Side-chain swaps in a minibinder against a gamma-butyrobetaine hydroxylase-like domain

The target, a gamma-butyrobetaine hydroxylase-like N-terminal domain-containing protein from Hyphomicrobiales: MTAPKELRVSKDRKLLTVTFPGHQPFELPAELLRVASPSAEVQGHSPEQRVTVPGKRDVAILKIEPVGNYAVRITFDDFHDTGIFTWNYLHTLGHEKDARWNAYLAELDEKGLSRDR

The starting binder, 78 residues long: MLDIVYDMDLTRREALDLVRAVMRAVRRNEEARRRNPGNRIRMTAEFEFIDPGGETVVSPGEGVVQLIIRDRFEELPQ

The site centers on a target strand running from K5 to V9, flanked by K11, W87 and the stretch from I64 to N69. The binder's first strand pairs with it through backbone hydrogen bonds. All structures and binding effects here are computed, and only experiments could confirm them. Each candidate is compared with its parent, the best design so far.

What happens when the binder's first strand takes D3Y and Y6L?

Result: A predicted loss, with no reliable pose. In the parent, D3 makes backbone hydrogen bonds with target K5 and L7, while Y6 rests on target V9 and hydrogen-bonds to the backbone of target I64. Leucine cannot form that side-chain bond, though either swap could be responsible.

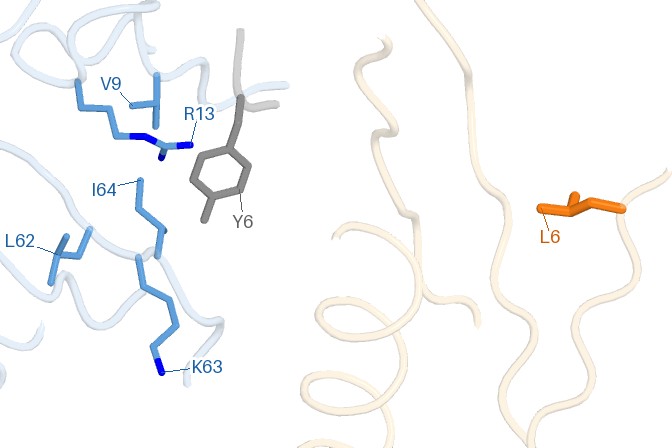
Y6L overlaid on the parent's pose near target V9 and I64, with the old side chain gray, the new one orange and target residues blue. Here and below, any dashes link polar atoms that lie close in one sampled model; the text follows the consensus of the predictions, so the two can differ.

How does D3R fare alongside F73R and E75Q in the fourth strand?

Result: It ranks worse, and its placement is uncertain. The parent's F73 lies against target P66, and its E75 hydrogen-bonds to target N69. Arginine may be a poor substitute for an aromatic ring against proline, but charge changes at all three positions.

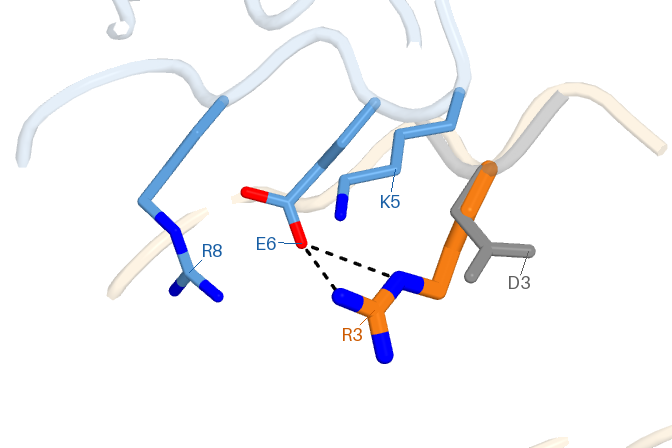
D3R beside target K5, E6 and R8.

What about I4E with Y6F, both in the first strand?

Result: The pair is expected to reduce affinity, and no dependable pose emerges. Binder I4 sits against target L7 and I64, a nonpolar spot where a charge is probably costly. Phenylalanine keeps the ring of Y6 but lacks its hydrogen-bonding hydroxyl.

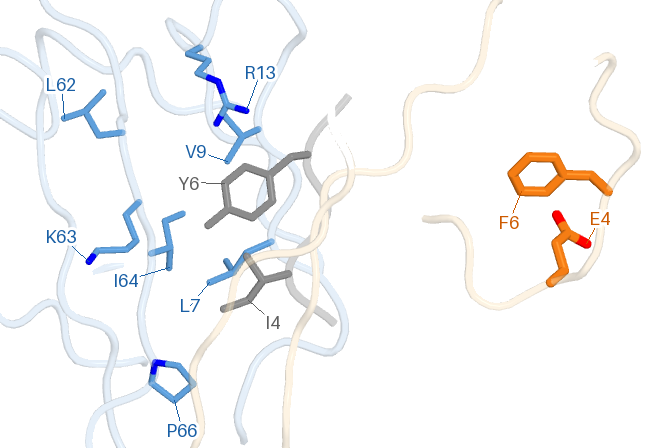
I4E and Y6F overlaid on the parent's pose near target L7, V9 and I64.

How do I4F, Y6L and the fourth-strand swap R70Y compare with the parent?

Result: They are predicted to be damaging, leaving the binding mode unresolved. Tyrosine removes the positive charge that binder R70 holds near target R8. Any relief may be outweighed by a bulkier residue against target L7 and I64, or by the missing hydroxyl at position 6.

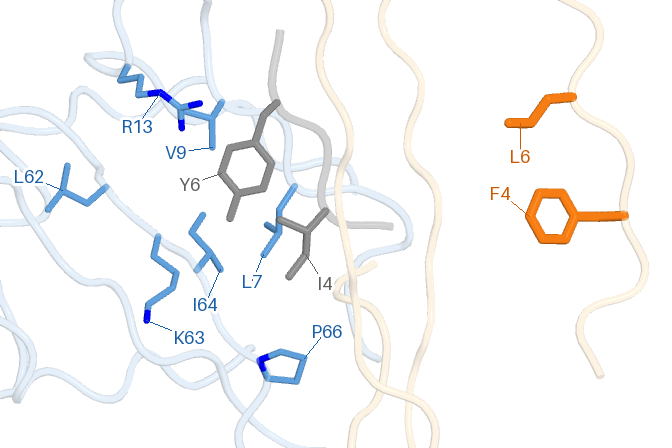
I4F and Y6L overlaid on the parent's pose near target L7, V9 and I64.

What follows from the neighboring swaps I4R and V5I?

Result: The candidate ranks worse and cannot be placed with confidence. Binder V5 lies against target E6 and R8 and pairs with the backbone of target L7 and V9. Isoleucine is a mild change there, so the charge entering the nonpolar contact of I4 is the likelier culprit.

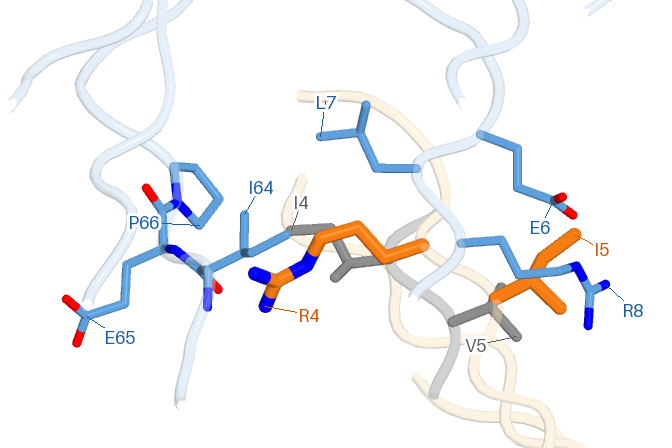
I4R and V5I overlaid on the parent's pose near target E6, L7, R8 and I64.

What if D3E and V5A are combined with D7K, in the loop after the strand?

Result: A predicted loss, without a trustworthy pose. Binder D7 forms a salt bridge with target R8 and touches target K11, so lysine would put a positive charge beside two others. Alanine also offers less packing surface than V5.

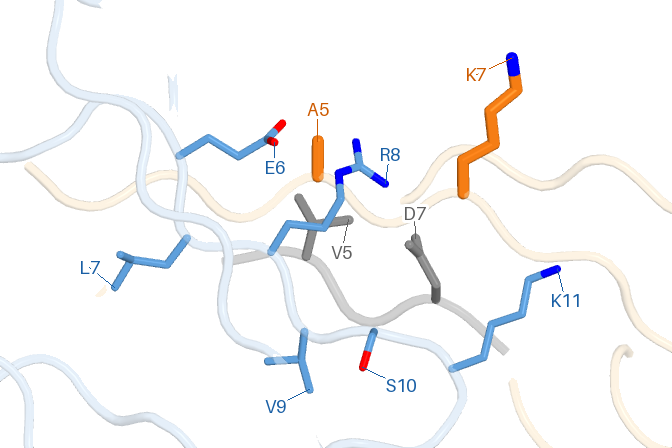
V5A and D7K overlaid on the parent's pose near target E6, R8 and K11.

How does the binder respond to I4A and Y6E?

Result: Affinity is expected to fall, and the pose is undetermined. The parent's I4 and Y6 together cover target L7, V9 and I64. A methyl group and a carboxylate probably cover these nonpolar residues poorly.

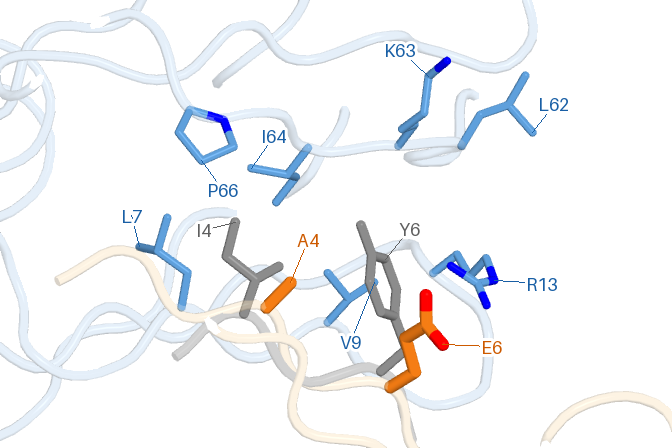
I4A and Y6E overlaid on the parent's pose near target L7, V9 and I64.

What comes of D7N with R70Y?

Result: This pairing ranks worse, with no clear docking position. Both swaps remove a charge near target R8, the attractive one of D7 and the repulsive one of R70. Losing the salt bridge may cost more than is recovered, though tyrosine could itself be a poor fit.

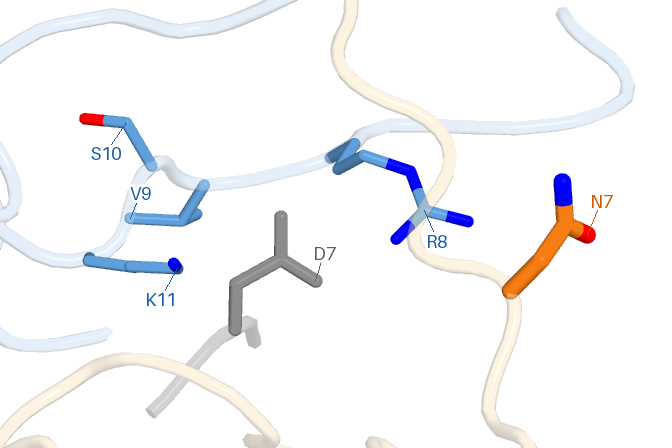
D7N overlaid on the parent's pose near target R8, V9 and K11.

What does D3E do together with A21S, in the first helix?

Result: A large predicted gain, and this candidate becomes the parent. E3 keeps the backbone bonds to target K5 and L7, though its charge now lies near target E6. Position 21 makes no lasting target contact before or after. Binder D7 stops packing against target R8, and binder D9 against target K11. These contacts do not explain the gain.

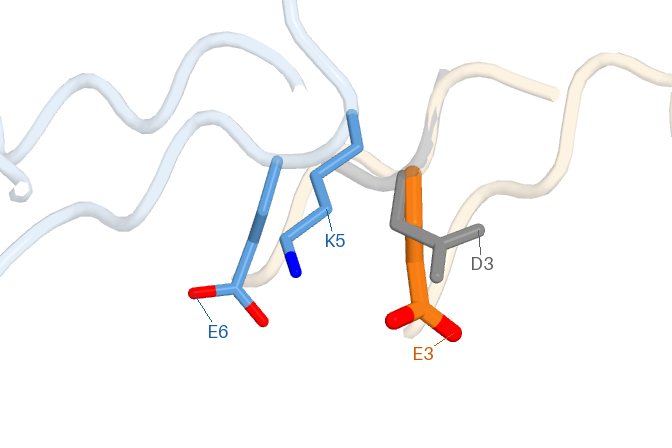
D3E beside target K5 and E6.

How about V5I with the helix swap R13E?

Result: The two are predicted to be advantageous and are carried forward. Like valine, I5 lies against target E6 and R8 and pairs with target L7 and V9. It keeps the branching that suits a strand and may pack more fully. Binder position 13 stays clear of the target, but its charge reversal could also contribute.

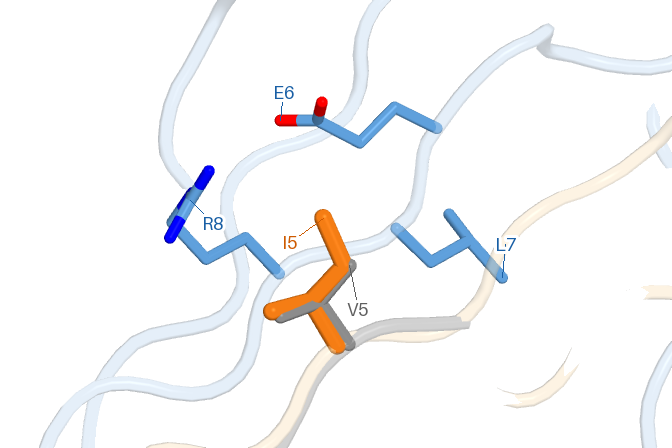
V5I beside target E6, L7 and R8.

What is the effect of E3K with Q66L and E75S in the fourth strand?

Result: The candidate ranks far worse. K3 keeps the backbone bonds and ends the like-charge pairing with target E6. Binder positions 66 and 75 lose their faint contacts with target K11 and N69. The pose moves, and binder F73 leaves target P66 while binder D7 gains a salt bridge to target R8. Better local charge pairing seems insufficient on its own.

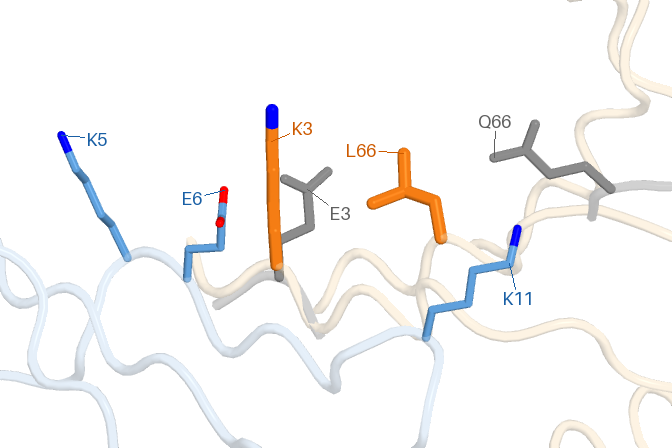
E3K and Q66L with target K5, E6 and K11.

What happens with Y6V and D7G, where strand meets loop?

Result: A large predicted loss, with no reliable pose. Valine cannot reproduce the hydrogen bond from Y6 to target I64. Glycine removes the side chain that touches target K11 and may loosen the loop.

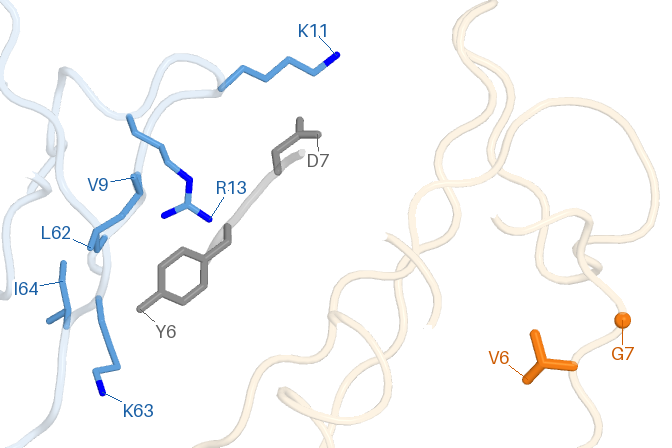
Y6V and D7G overlaid on the parent's pose near target V9, K11 and I64.

How do L2G and Y6F fare in the first strand?

Result: They are expected to reduce affinity sharply, and the placement is doubtful. Binder L2 nestles against target P4, L7 and W87, a nonpolar patch that glycine cannot fill. Position 6 also loses its hydroxyl, so both ends of the strand may be weakened.

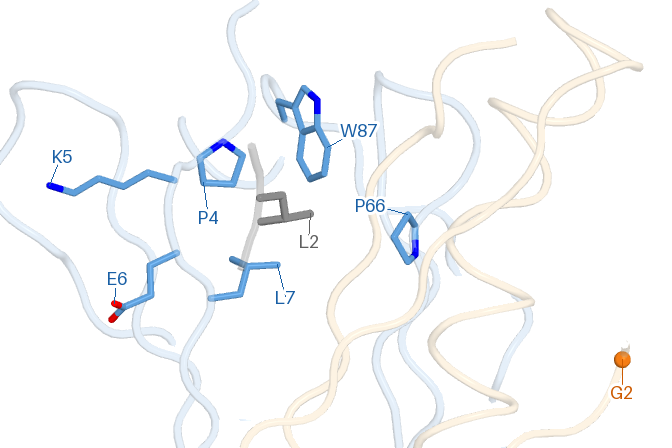
L2G and Y6F overlaid on the parent's pose near target P4, L7 and W87.

What about V26I in the helix, P52E in a loop and T56P in the third strand?

Result: The trio ranks far better and becomes the parent. None of these positions holds a target contact before or after, yet the pose shifts. Binder L2 gains target E6, and binder D7 trades its contact with target K11 for a salt bridge to target R8. Binder I4 leaves target L7, and F73 leaves target P66. The effect is probably indirect, perhaps through the binder's own fold, and no single swap can be credited.

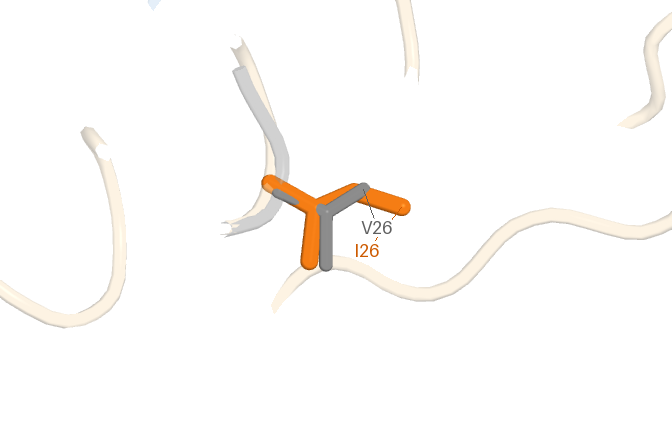
V26I, with the old binder overlaid on the new pose and no target residue close enough to draw.

What follows from E3W with the helix swap A25V?

Result: A large predicted loss, and no convincing pose. Binder A25 now lies against target P66, where valine may be too bulky. Tryptophan also replaces E3, which pairs with the backbone of target K5 and L7, so the cause remains open.

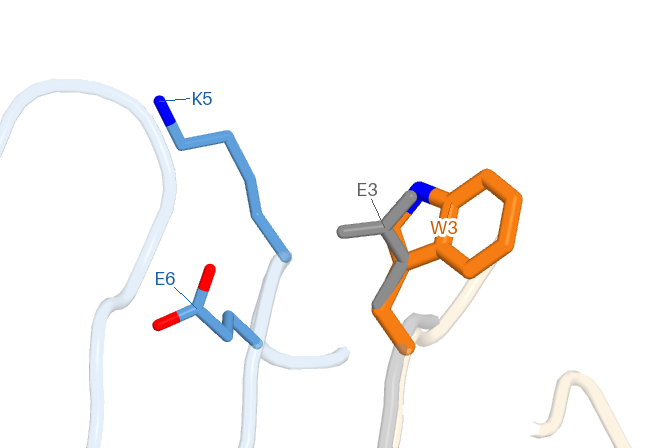
E3W beside target K5 and E6.

How does the binder do with L16R and S21A in the helix and D51N in the second strand?

Result: The set is predicted to be highly damaging. S21 touches target E65, and A21 keeps that contact while adding target K63. Positions 16 and 51 stay off the interface. Binder D7 gains a backbone bond to target K11, and binder M43 reaches target G68. Added contacts do not explain a loss, so disturbance of the binder's fold is one possibility.

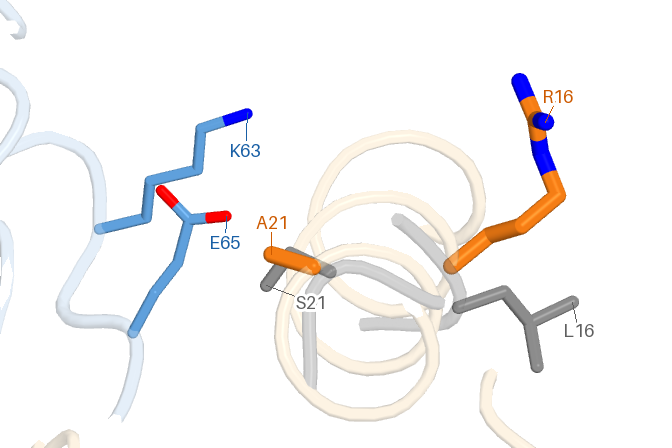
S21A and L16R with target K63 and E65.

What if the first strand takes L2V and Y6W?

Result: The candidate ranks far worse, with its binding mode unresolved. Valine has less reach than L2 toward target P4, E6, L7 and W87. Tryptophan may not fit where Y6 lies on target V9 and K63, or reproduce its bond to target I64.

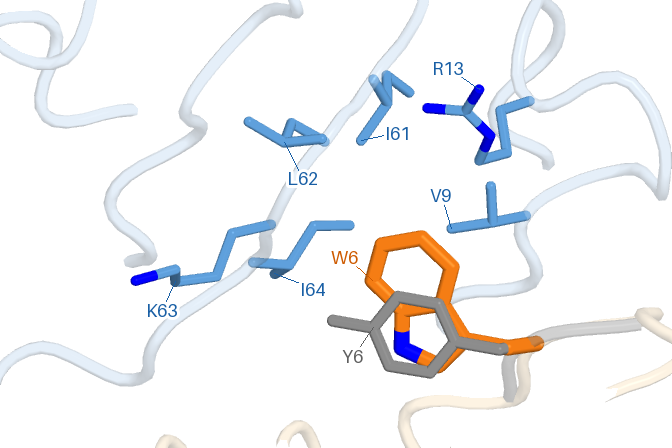
Y6W beside target V9, K63 and I64.

How do I4L and Y6F fare with S21P in the helix?

Result: Affinity is expected to drop steeply, and no dependable pose appears. Leucine alters the shape presented to target I64, and phenylalanine cannot hydrogen-bond to that residue's backbone. Proline may also distort the helix where S21 meets target E65.

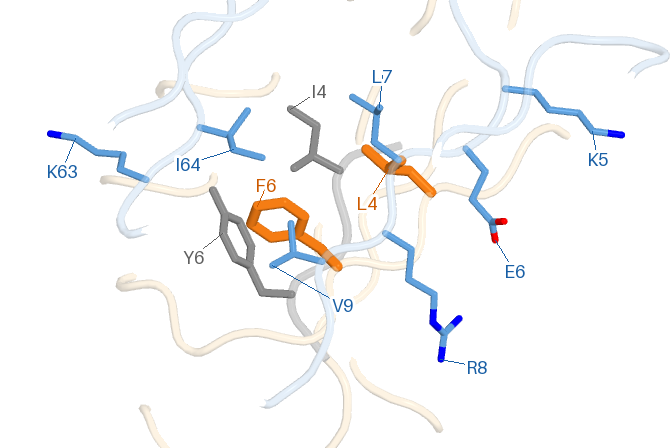
I4L and Y6F near target L7, V9, K63 and I64.

What comes of L2F with M43Q in the second strand and D71S in the fourth?

Result: A predicted loss. F2 keeps target L7 and W87 and reaches target P66, but gives up target P4 and E6. Q43 only grazes target P66, where methionine rested, and S71 loses the slight contact D71 had with it. Binder N29 gains a hydrogen bond to the backbone of target P66, while binder A25 loses its packing there. Poorer packing around this proline may contribute.

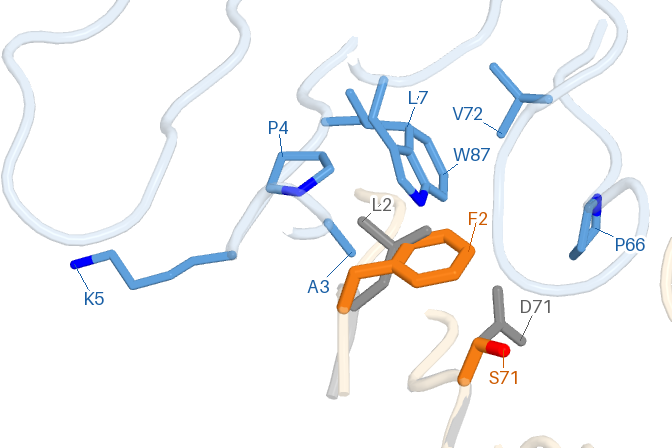
L2F and D71S with target P4, L7, P66 and W87 among the residues drawn.

The best design overall carries D3E, V5I, R13E, A21S, V26I, P52E and T56P. It ranks far better than the start and has a confidently predicted interface.

Its sequence: MLEIIYDMDLTREEALDLVRSVMRAIRRNEEARRRNPGNRIRMTAEFEFIDEGGEPVVSPGEGVVQLIIRDRFEELPQ

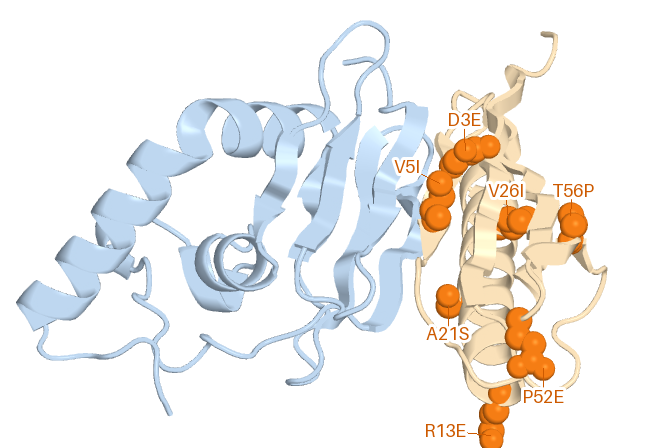
The whole final complex, with the target pale blue, the binder pale orange and side chains that differ from the start as orange spheres.

The predictions favor a binder strand whose positions 3, 5 and 7 pair with the backbone of target K5, L7 and V9. Along it, they favor leucine at 2 against target P4, L7 and W87, glutamate at 3, isoleucine at 4 against target I64, and isoleucine at 5 over target E6 and R8. Tyrosine at 6 covers target V9 and bonds to target I64, and aspartate at 7 meets target R8.

Beside the strand, the preferred model has salt bridges from binder D17 to target K63 and from binder R28 to target E65. Small S21 sits against target E65, while A25 and M43 cover target P66. Positions away from the interface also appear to matter.

Because swaps always come in groups, the cautions are inferences. The predictions argue against replacing Y6, altering the nonpolar side chains at 2 and 4, removing the acid at 7, placing basic or aromatic residues at 3, and putting proline or extra bulk on the helix face that meets the target.